Interviewer: The target is a lipid/polyisoprenoid-binding YceI-like domain-containing protein: MVMTKWFFEPGHTAAEFRARHMMVTYVRGQLKNVHGLLEVDPDEPEKARVEATVDATQVYTGQPQRDAHLRSADFFDVEHHPTWTFVGSRIHQASGIEFEVTGELMVRGVTRLVTFDVTYLGQWDTPWWEEGRDLGPRRRAGFTARTRINRHDFGVSWNDVVDRGGVVVSSMVDVTVDVEAVLEPIETAA

The starting minibinder is: QKYDRPLTSLEIFRAAAPLIVKEGFTGEELFAIIRELRRQGITDADEARREFEKAYYAYKRANQ

Modelled complex:
């Protein structure tokens, strides 16, 4: 039995969320540079442990006024809650490549149990070069995780009071996280 | 939080998460720092956070 450690490659790991706007279309936001650590024995994947964290001050939709509103106390209040975290507590393998990962998601300082549906995308040994240096091969694994959350469960309750028959932003939010994980090299004893 | 055993890599990661996201660590930096803190056998999350911060600034100075 071998426990392996995988670190999220923050430059290739990102979360996207989307919600209905005025009940007409979807608005999307991104949180890039998600950091994380996965510990797994490939023979016992349901015993894996995972934690992830992201800088919420970097929320991005491409519209500066919307981004400022999302960062404000009306929404995510990132001045007081700059870090969002996920701590996995239970992993269920639904098939060879499909998993349900349940854990504690903290957003805006509020923690709720959330289950992600995760698809394992495979793994491969890749070369790694950084600024002309050969850092040697790295094993990389890909995952995509999806969930749907109610933003009010996290105290993100803002809505326009003039919207009498609908809401400016839907309560339900679709979340996708795309993960690239890099295997920690095994140290060689002398 | 304090344990009767050395912290795991995940517990060290958790303790240092605000610094990790603020400074934008690479995976290689994380491997090195967490490995060193595991070797030290730290049992307390607040100590792990402080030692992580010290190791990071020492690493940054050495690579200027």
């Amino acid at each position: 039995m071998v426990m392996t450690k995988w670190f999220f490659e923050p430059g290739h790991t990102a979360a996207e969320f989307r919600a209905r706007h005025m009940m007409v279309t979807y608005v999307r936001g991104q949180l890039k540079n998600v950091h994380g650590l996965l510990e797994v024995d490939p023979d016992e994947p349901e015993k894996a442990r995972v934690e992830a964290t992201v800088d919420a001050t970097q929320v991005y939709t491409g519209q500066p006024q919307r981004d400022a509103h999302l960062r404000s106390a009306d929404f995510f209040d990132v001045e007081h809650h700059p870090t969002w975290t996920f701590v996995g507590s239970r992993i269920h393998q639904a098939s060879g490549i499909e998993f349900e990962v349940t854990g504690e998601l903290m957003v805006r300082g509020v923690t709720r149990l959330v289950t992600f549906d995760v698809t394992y995308l495979g793994q491969w040994d890749t070369p790694w070069w950084e600024e002309g240096r050969d850092l040697g091969p790295r094993r990389r694994a890909g995952f995509t995780a999806r969930t749907r959350i109610n933003r009010h469960d996290f105290g993100v309750s803002w809505n326009d009071v003039v919207d009498r028959g609908g809401v400016v932003v839907s309560s339900m939010v679709d979340v996708t996280v795309d993960v690239e994980a890099v295997l920690e090299p095994i140290e060689t004893a002398a | 939080q304090k344990y009767d055993r050395p912290l795991t890599s995940l517990e060290i990661f958790r303790a240092a998460a605000p610094l990790i996201v603020k400074e934008g660590f690479t995976g290689e930096e994380l491997f090195a720092i967490i490995r060193e803190l595991r070797r030290q056998g730290i049992t307390d999350a607040d100590e792990a956070r402080r030692e992580f911060e010290k190791a990071y600034y020492a690493y940054k100075r050495a690579n200027q």

Designer: All structures and outcomes here are predictions rather than measurements, and real binding may differ.

Interviewer: What does I20→E do in the binder's first helix?

Designer: Predicted binding is much weaker. I20 rests against target H35, and with glutamate the binder has no reliable placement. That contact probably needs a nonpolar side chain.

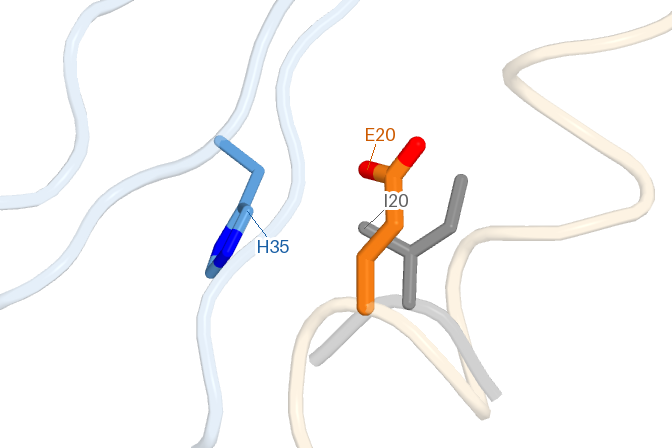
I20→E beside target H35, with the old side chain gray, the new one orange and target residues blue. Here and below, any dashes link polar atoms that lie close in one sampled model; only those that persist from model to model count as bonds in the text.

Interviewer: What about F13→Y with I34→A?

Designer: Predicted affinity is far lower. F13 lies across target strand residues H35, G36, L37, E51 and T53, while I34, in the second helix, meets target F7. The mutant's pose is uncertain, and either the added hydroxyl or the shortened side chain could be responsible.

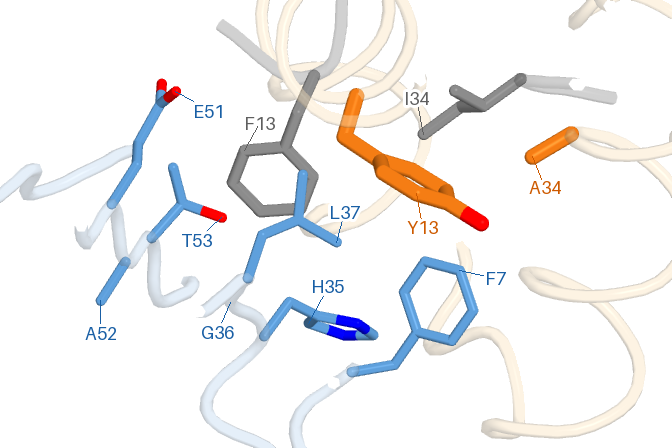
F13→Y and I34→A with target F7, H35, L37 and T53.

Interviewer: And F31→Y, in the second helix?

Designer: It is expected to reduce affinity. F31 contacts target F7, L183, E184 and P185. A hydroxyl may be unwelcome there, though there is no dependable pose to show why.

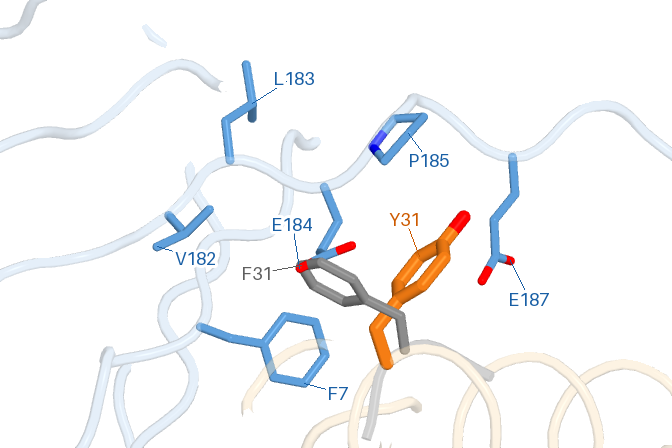
F31→Y among target F7, L183, E184 and P185.

Interviewer: How does V21→M fare?

Designer: Predicted binding weakens sharply. V21, in the first helix, nestles against target H35, T53, V54 and D55. Methionine leaves the placement unresolved, perhaps because it is too long.

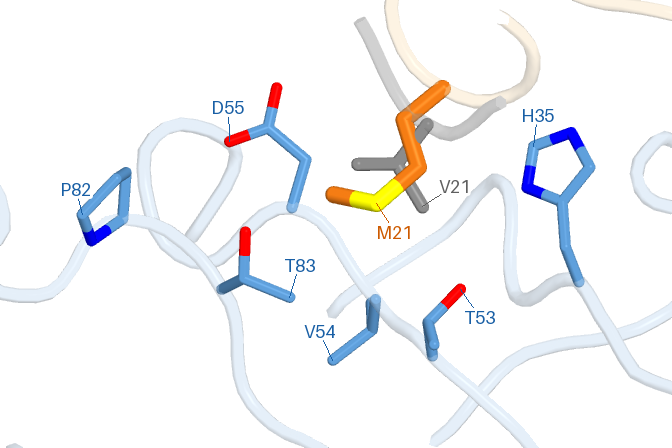
V21→M with target H35, T53, V54 and D55.

Interviewer: And V21→F?

Designer: This mutant also has far lower predicted affinity. No trustworthy arrangement replaces valine's contacts. Phenylalanine is hydrophobic too, so size or shape is the likelier problem.

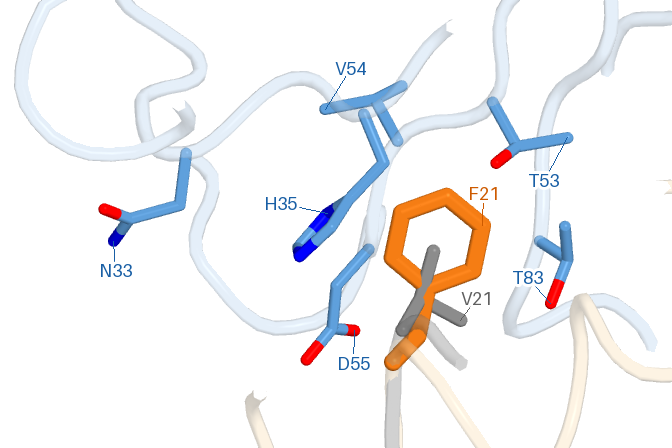
V21→F near target H35, T53, D55 and T83.

Interviewer: What happens with G24→N, in the loop between the helices?

Designer: Predicted binding is stronger, and this mutant replaces the start as the incumbent, the design that further edits build on. Glycine only grazes target H35. Asparagine hydrogen-bonds to it and leans on target N33, while the backbone of binder F25 gains its own hydrogen bond to that histidine. These contacts plausibly anchor the loop.

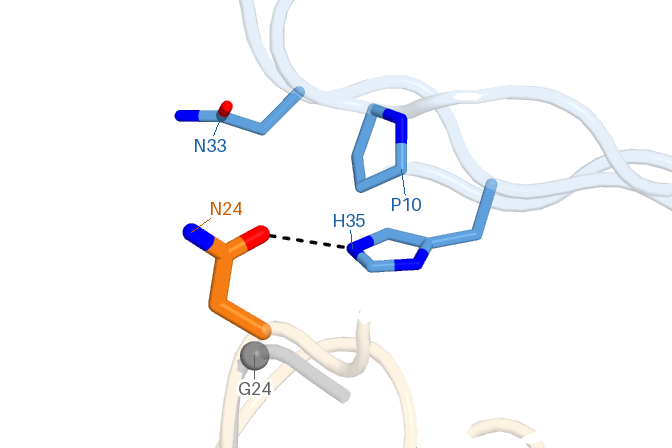
G24→N with target P10, N33 and H35.

Interviewer: With N24 in place, what does V21→Y do?

Designer: It is expected to reduce affinity greatly. Valine's fit against the target strands gives way to an uncertain pose, again suggesting limited room.

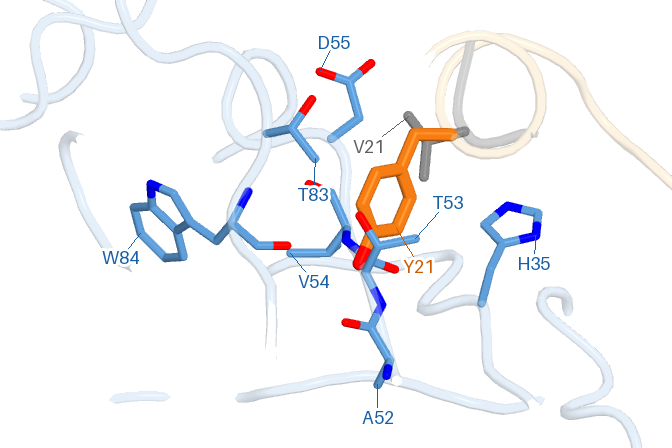
V21→Y laid onto the earlier design's pose, near target H35, T53 and D55.

Interviewer: And G27→S, in the second helix?

Designer: Predicted affinity is higher, so S27 joins the incumbent. Glycine hardly reaches target F7, E9 and P10, whereas serine's hydroxyl hydrogen-bonds to the acidic E9. That apparently outweighs lost packing between binder S9 and target K5, and between binder F31 and target L183.

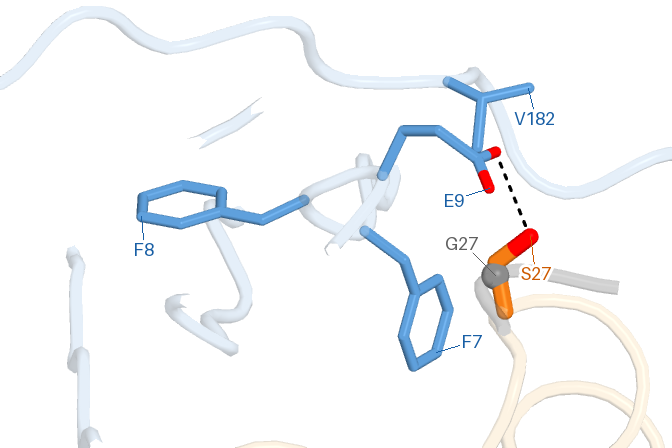
G27→S with target F7, F8, E9 and V182.

Interviewer: What about R35→V, further along that helix?

Designer: Predicted binding is weaker. Arginine forms a salt bridge with target E184 and a hydrogen bond to the backbone of target P185. Valine touches target E187 but can make neither bond, which probably explains the loss.

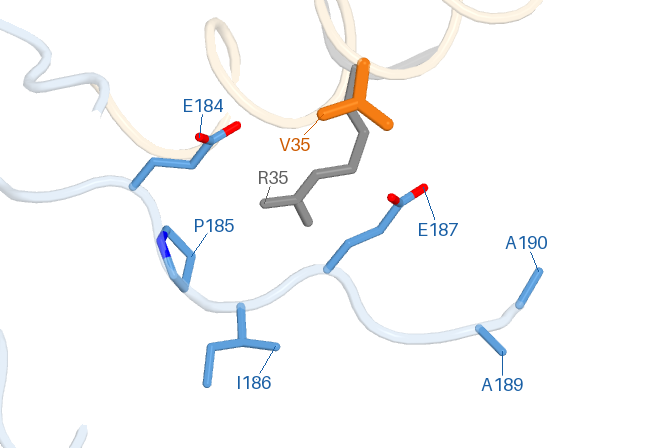
R35→V beside target E184, P185 and E187.

Interviewer: How do F13→D and S27→V fare together?

Designer: Predicted affinity is much lower, and the binder cannot be placed with confidence. Aspartate would put a negative charge near target E51 in place of a broad ring, and valine cannot keep serine's bond to target E9. Their effects cannot be separated.

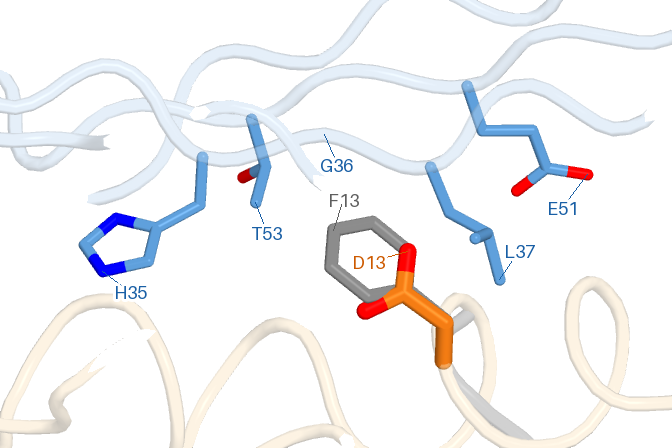
F13→D laid onto the earlier design's pose, with target H35, L37, E51 and T53.

Interviewer: And L10→K, in the first helix?

Designer: Predicted binding is far weaker. Leucine covers target L37, E39, R49 and E51. Lysine keeps only the packing against E51 and brings its positive charge close to R49. Despite its glutamates, this patch seems to prefer a nonpolar partner.

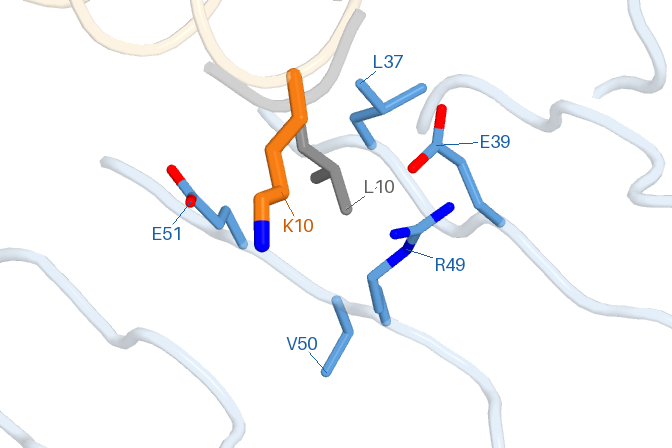
L10→K among target L37, E39, R49 and E51.

Interviewer: What do V21→L and R35→K do?

Designer: The pair is expected to reduce affinity. Leucine keeps valine's contacts and adds target T83. Lysine loses arginine's bonds to target E184 and P185, and merely brushes target A189. Those lost bonds are a plausible cause, but leucine's bulk may contribute.

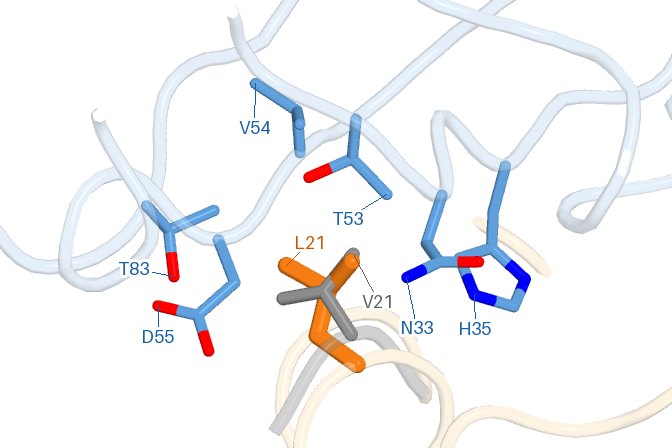
V21→L with target H35, T53, D55 and T83.

Interviewer: What about E28→V with F31→V?

Designer: Predicted affinity is essentially unchanged, and the incumbent stays. Binder position 28 trades a salt bridge with target R138 for packing against target W128 and E130. Position 31 keeps target F7 but loses V182, E184 and P185. Gains and losses may cancel, or both edits may matter little.

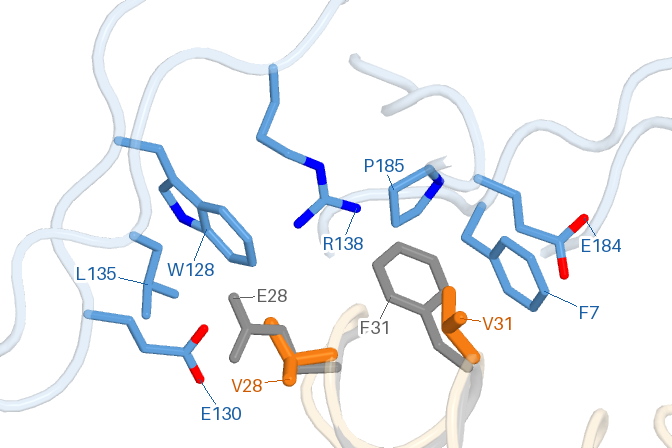
E28→V and F31→V with target F7, W128, E130 and R138.

Interviewer: And F31→M with I33→T?

Designer: Together they are expected to enhance affinity, and both enter the incumbent. Methionine retains target F7, V182 and E184 while releasing P185, and binder F13 gains contact with target A52. Binder position 33 has no lasting target contact before or after. The contacts do not clearly explain the gain, and neither edit can take the credit alone.

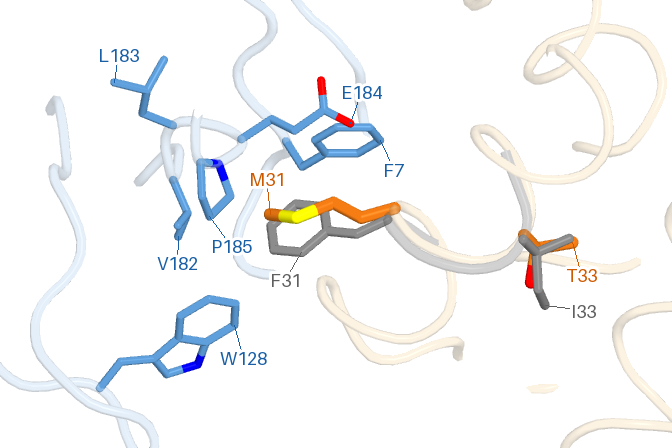
F31→M and I33→T with target F7, V182, E184 and P185.

Interviewer: How about F13→Y with L30→K?

Designer: This mutant's predicted binding is weaker. Tyrosine exchanges some of phenylalanine's packing for hydrogen bonds to target T53 and the backbone of H35 and G36. Lysine keeps leucine's contact with target F7 and adds hydrogen bonds to target H35 and the F8 backbone. The new bonds may not repay the cost of stripping water from these polar groups, though neither edit is isolated.

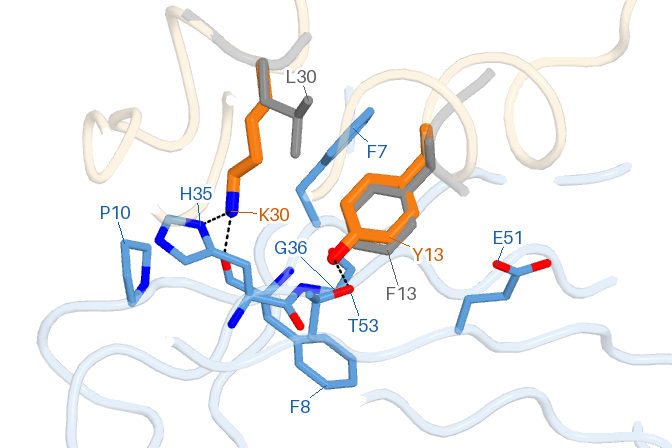
F13→Y and L30→K with target F7, F8, H35, G36 and T53.

Interviewer: And F13→Q?

Designer: Predicted affinity falls steeply. Phenylalanine spans target H35, G36, L37, E51, A52 and T53, whereas glutamine only touches G36 and hydrogen-bonds to the E51 backbone. This single edit suggests that broad nonpolar coverage matters here, consistent with the tyrosine and aspartate mutants.

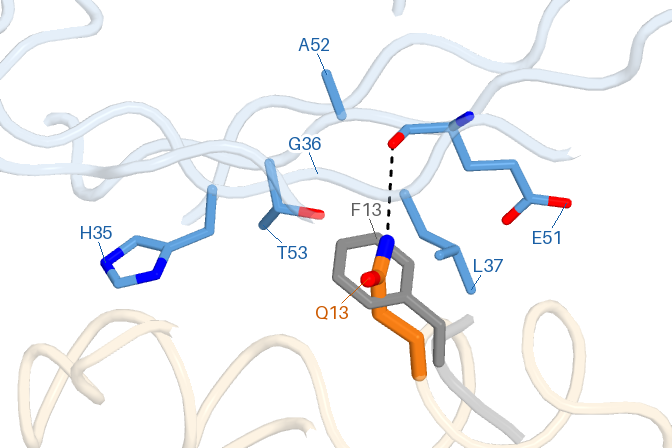
F13→Q among target H35, G36, L37, E51, A52 and T53.

Interviewer: Which design is best overall?

Designer: The incumbent carrying G24→N, G27→S, F31→M and I33→T has much stronger predicted binding than the start and a confidently modelled interface. Its sequence is: QKYDRPLTSLEIFRAAAPLIVKENFTSEELMATIRELRRQGITDADEARREFEKAYYAYKRANQ

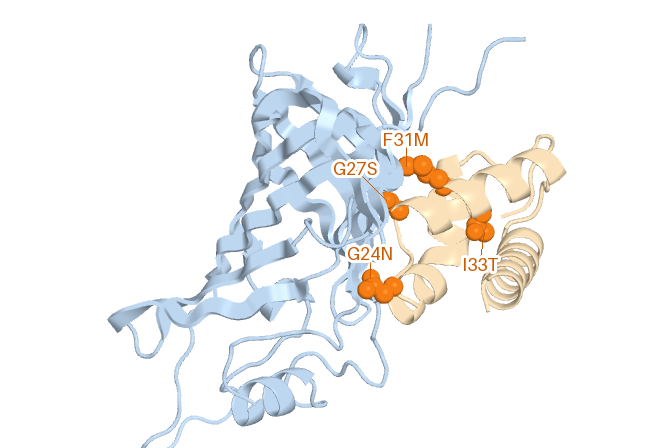
The whole final complex, with the target pale blue, the binder pale orange and side chains that differ from the start as orange spheres.

Interviewer: What does this target want from a binder?

Designer: The predictions favor a nonpolar face on the binder's first helix against the target strands: leucine at 10, phenylalanine at 13, isoleucine at 20 and a compact valine at 21. On the second helix, they favor hydrophobic L30, M31 and I34 around target F7, although that evidence comes mostly from paired edits.

Around this core, they favor specific polar partners: binder N24 for target H35, binder S27 for target E9, and binder R35 for target E184 and the P185 backbone. They disfavor charge at binder positions 10 and 20, polar groups at 13, larger residues at 21, tyrosine at 31 and losing arginine at 35. New hydrogen bonds appear to help where glycine offers little contact, but not where they replace nonpolar packing.